Reviewing a minibinder against a bacterial DUF1232 domain-containing protein

The surface this binder covers runs from a lysine-rich tail at the target's N-terminus, across helices bearing aromatic and acidic side chains, to a long, largely hydrophobic loop. The binder is an 85-residue chain with three helices. All structures and binding outcomes here are computed, and none has been tested by experiment.

Target sequence: MAKKKKQKLDPDKIKTEVEDGARKVRPEDVERLSQREEEFHQKVKDVPGRWKKMVNQVKLLFEMIRAYAKKEYREIPWATIAKAAFAIIYFFSPVDLIPDFIPVAGYIDDAAVIALVARSIQEDLRKYCAHRGYDPEQYF

Starting binder: SSEIEELKEILRELKKMLRHIRKVLKKDKSGAVRLKAINVLKRILNIIYDSLDVIEELGNEELKKEYEKFEKEVEEYLKEVKASQ

Predicted starting complex, target first:
């Protein structure tokens, strides 16, 4: 009567996948992503309020990507932009069409990936916050 | 019973989710989409495991076999997705 072991998130593997996937992000991907503002607003508006920290983080990432694409703020390493883009593409991904009646822990995986990216590029995000006059404690 | 009917509906919906994931991964090869698919497939497996625990207590061999067949399909696909790239 051996029970199956539950599948778990592995933070170290997620970090590796983010780093590997970010290396494959191209400038054209960032440009296309920056133009999807209405789609981003639609995706965010239905996220329950308990995920507000995740929503604030992904909004900051998206804003930074757009500022970079518009050449309004370019003092960001490409690696940072690519990681931010990876997190936003992850968030946009339409893979998780989960029926209402199945109890699933909604945005836990999204929140983990977005938080991991935000922490990995925290120095650059804090500089961006200073550039805009934002309080960085809102996001960390 | 109504528990059996719920478990059958859960299985139907999990199968729809897998078909959707397959379609998305055929069209989008980005690492971010792949990672999200891996995480969702892991959640599907955990729902299957929880359902099998309930089915075992109910003693329904036919439904158990249906769930186990699907479990193997999802486990196989997860391996394929992890191995891609």

At the start, binder helix 1 lies along the target's loop from P94 to F101, while helix 2 reaches from target F86 and Y90 past D109 to the tail. Each round is compared with the parent, the best design so far. Residues belong to the binder unless identified as the target's.

The first round makes G31→E in helix 2, where glycine only grazes target F86. Introduce it and what you get is no real shift in predicted binding, so the parent stays. The glutamate meets target G21 and forms a salt bridge with target K24, but it sits near the like-charged target E17, which loses its bridge to binder R34. Gain and loss may cancel.

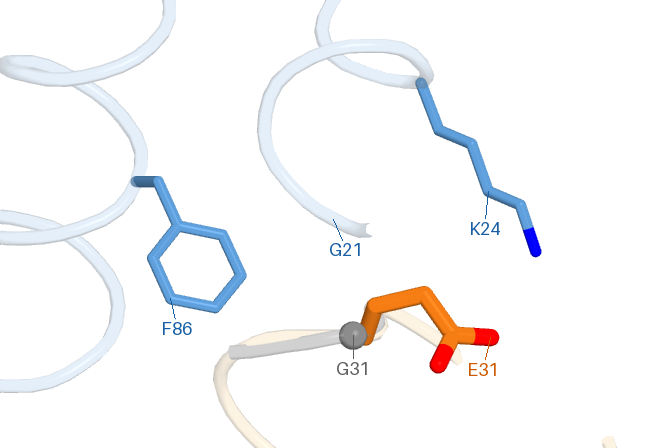
G31→E near target G21, K24 and F86, with the old side chain gray, the new one orange and target residues blue. Throughout, dashed lines are the polar contacts of just the one model drawn; a bond that most other predictions lack is treated as absent in the text.

Next is R43→F, replacing a helix 2 arginine that pairs with target D109. Binding-wise, the variant is predicted to be essentially unchanged, and it is not kept. The ring rests against target A105. Either the salt bridge is worth little or the hydrophobic contact makes up for it.

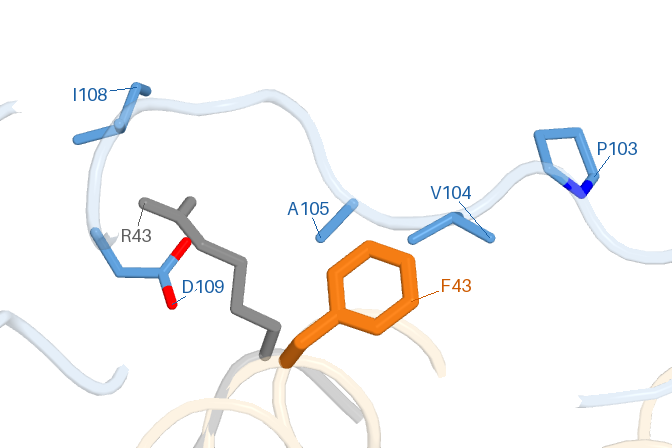
R43→F with target V104, A105 and D109.

N39→L alters a helix 2 asparagine that hydrogen-bonds to target Y90 and touches target D109. In the model, it makes the binder more potent at binding the target, and this variant becomes the parent. Leucine still contacts both residues and adds target L9, while L35 picks up target V113. Filling this partly hydrophobic site seems to be worth more than the hydrogen bond.

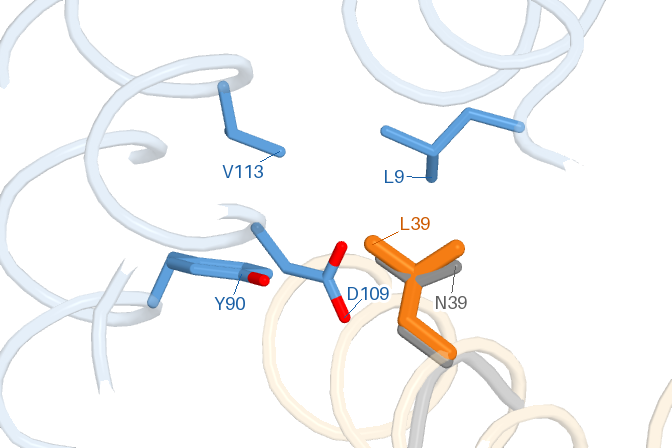
N39→L among target L9, Y90, D109 and V113.

The following round combines E13→D, L35→F and L39→N. E13 in helix 1 lies against target P99 and F101, L35 in helix 2 against target E17, F86, Y90 and V113, and L39 against target L9, Y90 and D109. Together they bring a decline in predicted binding and are dropped. The shorter D13 loses steady contact, F35 trades target V113 for I14, and N39 retains only its hydrogen bond to target Y90. Undoing the helpful leucine probably contributes, though the other changes may too.

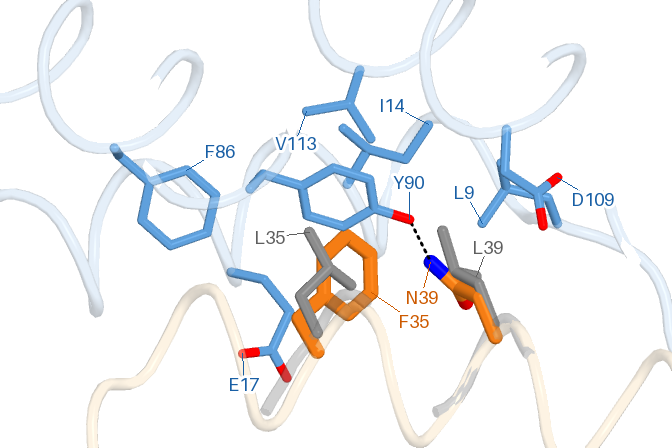
L35→F and L39→N with target L9, I14, F86 and Y90.

Y49→G and L78→S come as a pair. Y49 in helix 2 leans on target K6, and L78 in helix 3 just brushes target Q7. Modelled binding is impaired, and the parent stands. Neither new residue holds a contact, and L45 and N46 stop nestling against target Q7. The tail presumably loses support, and glycine may also destabilize the helix.

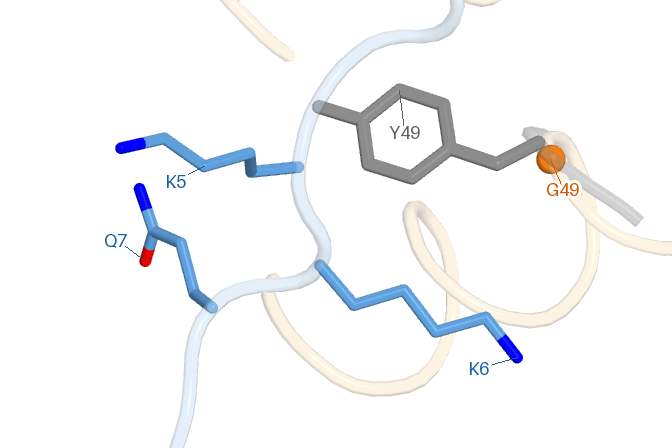
Y49→G beside target K5, K6 and Q7.

D53→E lengthens a helix 2 residue that has no steady target contact in this parent. The variant is expected to bind about as well as before and is set aside. Glutamate reaches target K3, but a contact so near the end of a probably mobile tail may count for little.

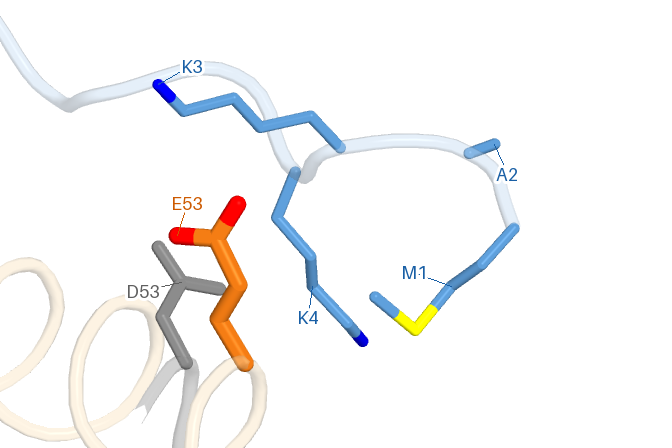
D53→E near target K3 and K4.

The next variant carries L14→V, L35→R and A37→E. L14 in helix 1 and A37 in helix 2 skim target I102 and V95 respectively, while L35 sits against target E17, F86, Y90 and V113. Introduce these and predicted binding falls steeply, so none is kept. The model cannot place the binder reliably, leaving no new contacts to read. Putting charges beside hydrophobic surface is a plausible cause, but no single change can be blamed.

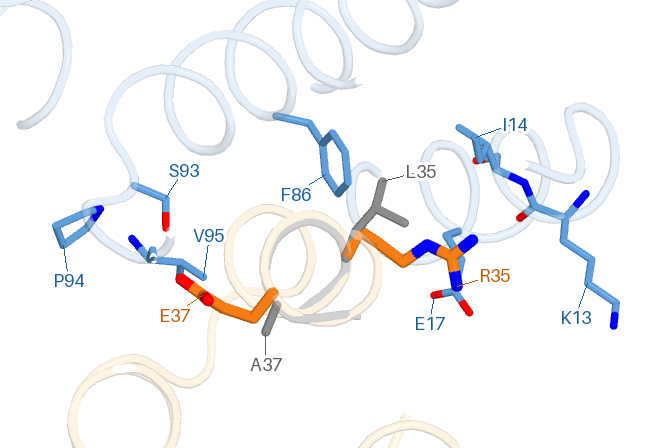
L35→R and A37→E, laid onto the parent's pose, with target E17, F86 and V95.

E13→D returns alongside I21→L and K36→Q. E13 touches target P99 and F101, and I21 in helix 1 touches target V95. K36 in helix 2 hydrogen-bonds to the backbone of target Y90, F91 and S93 and forms salt bridges with target D96 and D110. Predicted binding is severely impaired, and the variant is discarded. No trustworthy arrangement of the complex emerges. Glutamine lacks the charge and reach of lysine, which makes it the leading suspect, although it is not tested alone.

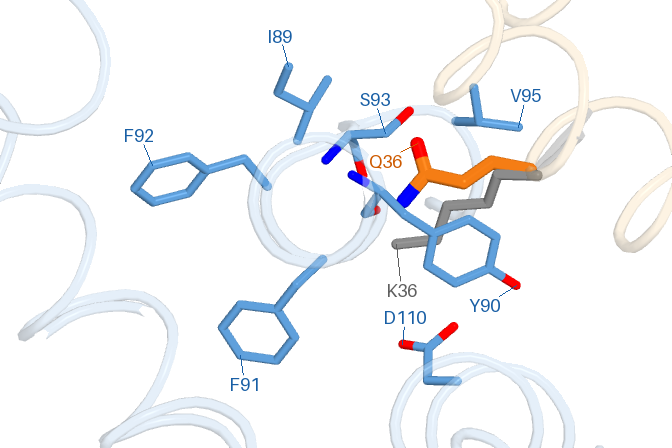
K36→Q, laid onto the parent's pose, with target Y90, F91, S93 and D110.

Another round pairs M17→N with G31→P. M17 in helix 1 rests on target I98 and P99, and G31 lightly touches target F86. The pair is predicted to make the binder more potent, and both changes enter the parent. N17 hydrogen-bonds to the backbone of target V95, L97 and I98, P31 meets target G21, and I10 gains target I102. A loop leaves backbone groups free for an amide to pair with, and proline can steady the start of a helix, so either change could be responsible.

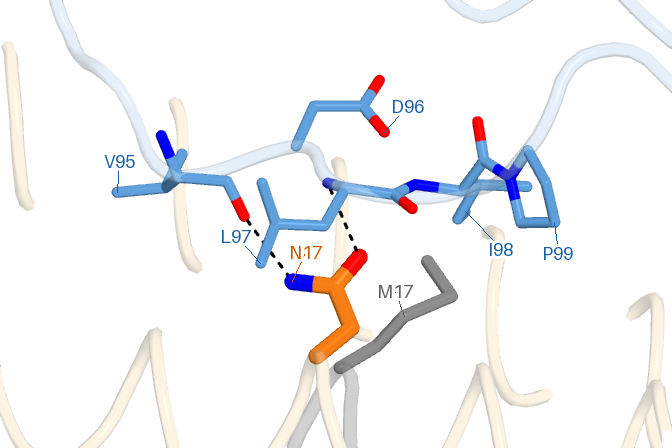
M17→N against the target loop from V95 to P99.

V24→A trims a helix 1 valine that contacts target V95. The result is a decline in computed binding, so valine stays. Alanine only just reaches target P94 and V95, suggesting that the missing methyl groups help cover this hydrophobic stretch of the loop.

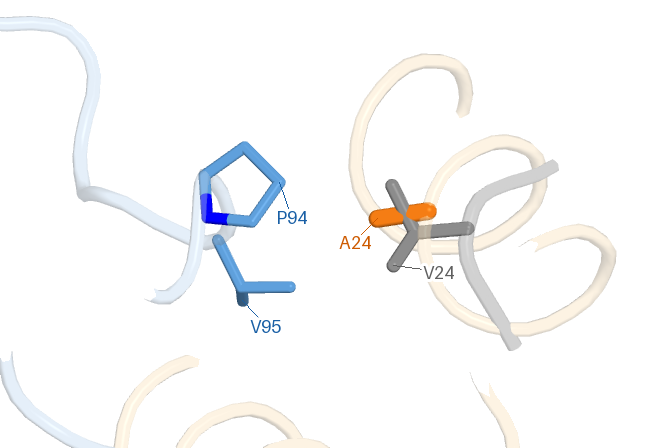
V24→A beside target P94 and V95.

L35→V shortens the leucine lying against target E17, F86 and Y90. Binding-wise, this variant is predicted to be heavily impaired, and it is rejected. Valine keeps target E17 and F86 but misses Y90, and E9 and I10 in helix 1 lose target F101 and I102. Leucine's reach appears important for seating the binder, and valine is also less at home in a helix.

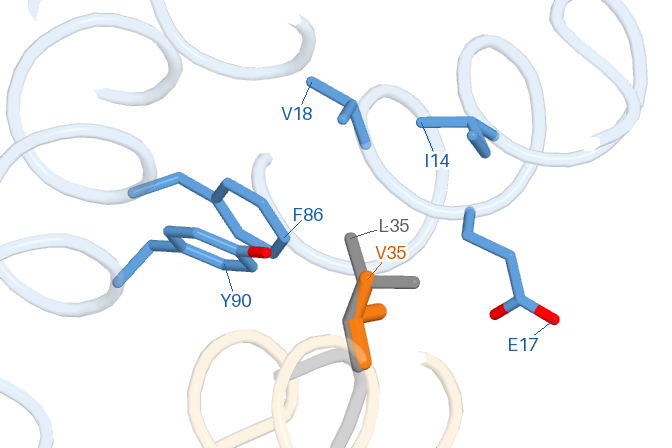
L35→V with target E17, F86 and Y90.

H20→N, A32→I and A37→S are tried together. H20 in helix 1 hydrogen-bonds to the backbone of target P94 and touches target V95 and L97. A32 in helix 2 tucks against target F86, I89 and Y90, and A37 grazes target V95. The model has the binder becoming far less potent, and the parent is retained. N20 switches to target D96, I32 and S37 keep the old neighbors, and P31 loses target G21. The altered hold on the loop or crowding at position 32 could explain the drop.

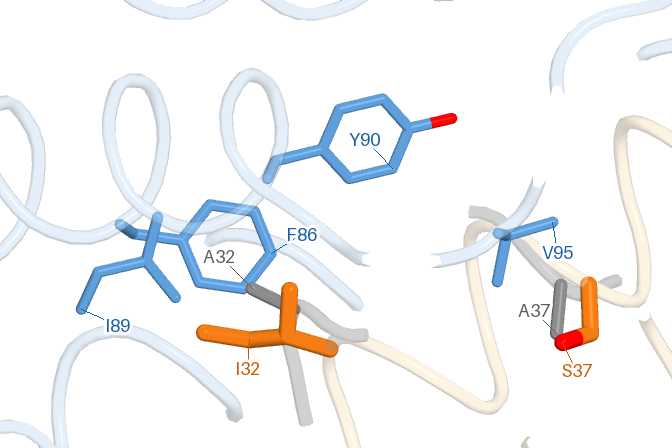
A32→I and A37→S with target F86, I89, Y90 and V95.

D53→N removes the charge from a residue now in marginal contact with target K4. Introduce it and predicted binding hardly shifts, so aspartate remains. Asparagine touches target K3, as glutamate did. Neither added length nor charge seems to matter much here.

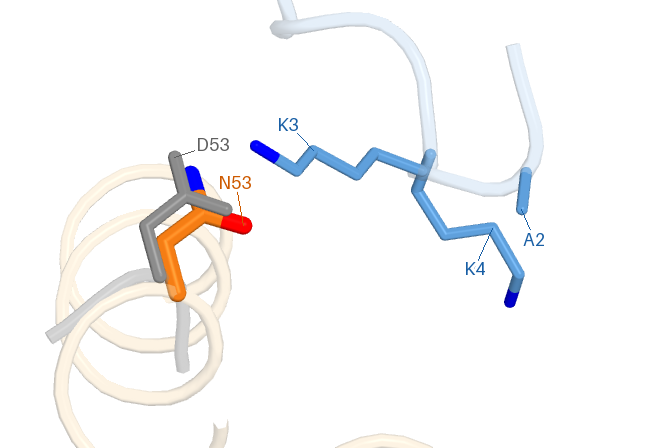
D53→N near target A2, K3 and K4.

Helix 2 next receives A32→F, R43→F and Y49→F. A32 faces target F86, I89 and Y90, R43 now bridges to target D96 and D109, and Y49 lies along target K5 and K6. Modelled binding is badly impaired, and all are dropped. The binder's position becomes too uncertain to assign contacts. R43→F was tolerated in an earlier parent and Y49→F removes only a hydroxyl, so suspicion falls on the large ring in alanine's small space.

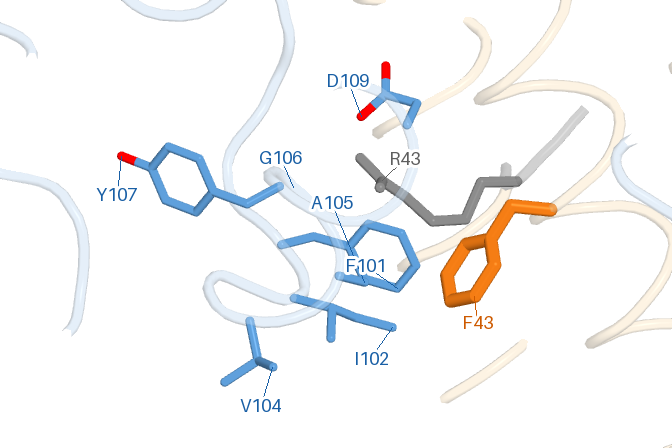
R43→F with target V104, A105, G106 and D109.

A32→L is then paired with I47→A. A32 has the same aromatic and aliphatic neighbors, and I47 in helix 2 contacts target I98 and I102. The pair is expected to leave the binder much less potent and is not carried forward. The binder shifts on the target, with L32 retaining only target I89, A47 scarcely reaching target A105, and helix 1 losing contacts along the loop. Extra bulk at one site and lost bulk at the other may both unseat it.

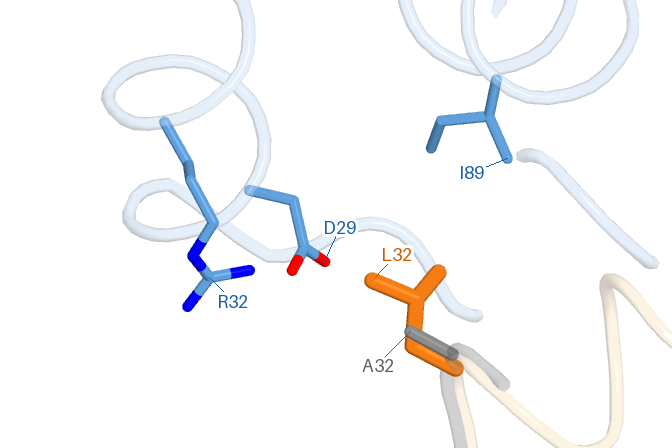
A32→L with target D29, R32 and I89, the old binder laid onto the new pose.

L39→Q and R43→I follow. L39 contacts target L9, I14, Y90 and D109, while R43 pairs with target D96 and D109. Introduce both and what you get is a large decline in predicted binding, so the parent holds. Q39 hydrogen-bonds to the backbone of target G106 but gives up target I14 and Y90, and I43 touches target L97 without any salt bridge. This fits a preference for leucine over an amide at 39, though position 43 may share the cost.

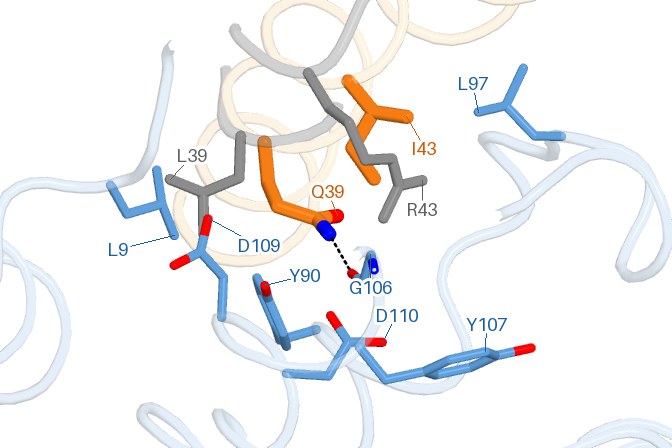
L39→Q and R43→I with target L9, Y90, L97, G106 and D109.

K42→S shortens a helix 2 lysine that rests against target Q7. Predicted binding is impaired, and lysine is kept. Serine still touches target Q7, while elsewhere V24 loses target V95 and E71 gains a salt bridge to target K4. The local contacts offer no clear explanation.

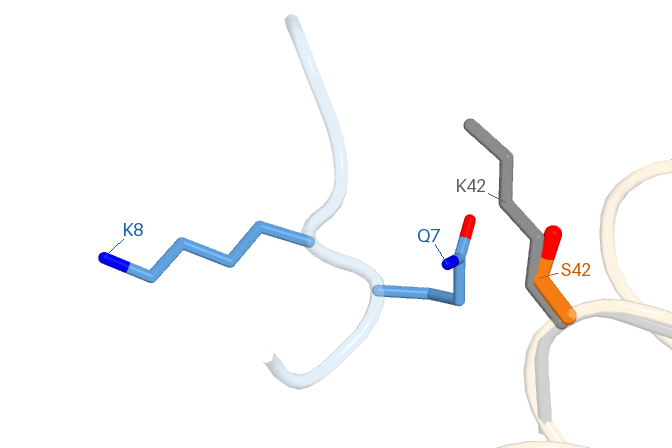
K42→S beside target Q7 and K8.

K36→F replaces the lysine that hydrogen-bonds to the backbone of target Y90 and S93 and pairs with target D110. It is predicted to make the binder far less potent and is rejected. The model finds no dependable way to seat the variant. A phenyl ring can neither donate hydrogen bonds to backbone carbonyls nor balance an aspartate, and this single change supports the earlier suspicion about K36→Q.

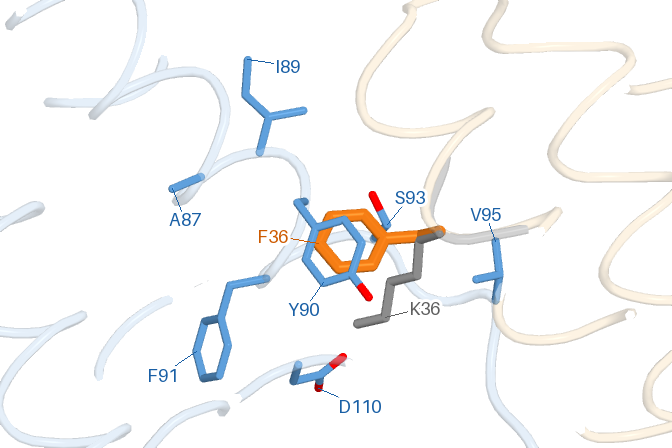
K36→F, laid onto the parent's pose, with target Y90, F91, S93 and D110.

E9→K, S30→F and K82→E are spread across the binder. E9 in helix 1 touches target F101, S30 in the loop before helix 2 brushes target I89, and K82 in helix 3 has no steady partner. Together they give an improvement in predicted binding, and all are carried forward. K9 stays on target F101, F30 covers target V25 and I89, and E82 forms a salt bridge with target K13. The added hydrophobic cover and the new charge pair are both plausible contributors, but their effects are not separated.

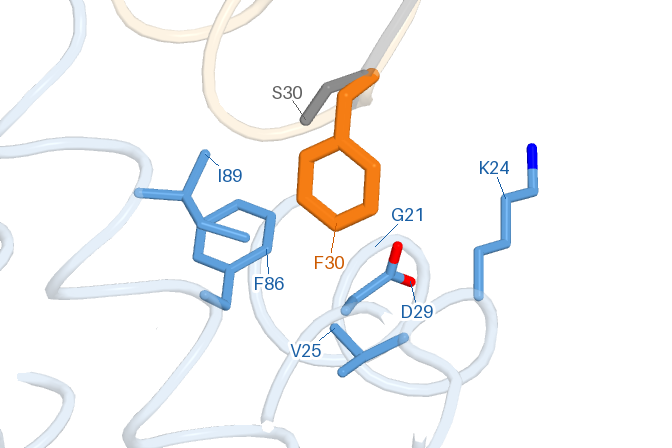
S30→F with target K24, V25, F86 and I89.

That variant is the best design overall. It carries E9→K, M17→N, S30→F, G31→P, N39→L and K82→E, has a confidently modelled interface, and is predicted to bind far better than the starting binder.

Final binder: SSEIEELKKILRELKKNLRHIRKVLKKDKFPAVRLKAILVLKRILNIIYDSLDVIEELGNEELKKEYEKFEKEVEEYLKEVEASQ

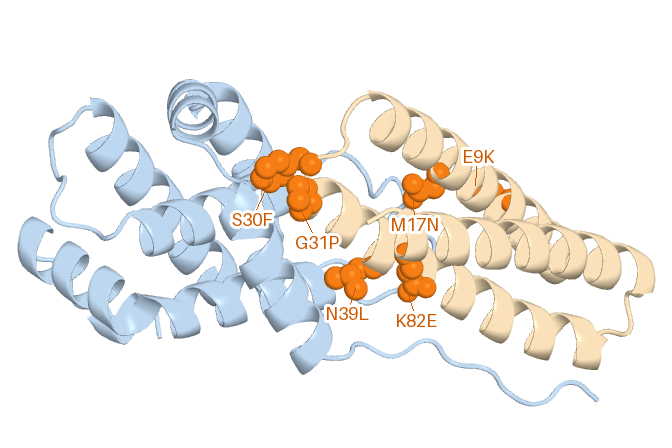
The whole final complex, with the target pale blue, the binder pale orange and the side chains that differ from the start shown as orange spheres.

For this target, the predictions favor a closely fitted helix 2. They call for lysine at 36, supplying a positive charge to target D110 and hydrogen bonds to the backbone from target Y90 to S93. They favor leucine at 35 against target F86 and Y90, and leucine at 39 against target L9, I14 and Y90. Alanine looks safest at 32, although larger residues there were only tried alongside other changes.

Along the target's loop, the predictions favor valine over alanine at 24. With less certain individual credit, they support N17 and H20 for backbone hydrogen bonds and I47 for hydrophobic cover. F30, P31 and E82 extend the interface, again as parts of combined changes. K42 and Y49 are worth keeping beside the tail, while position 53 tolerates similar polar residues and position 43 accepted phenylalanine in the starting design. The changes the predictions most discourage are removing the lysine at 36, shortening the leucine at 35, putting an amide at 39 and crowding position 32.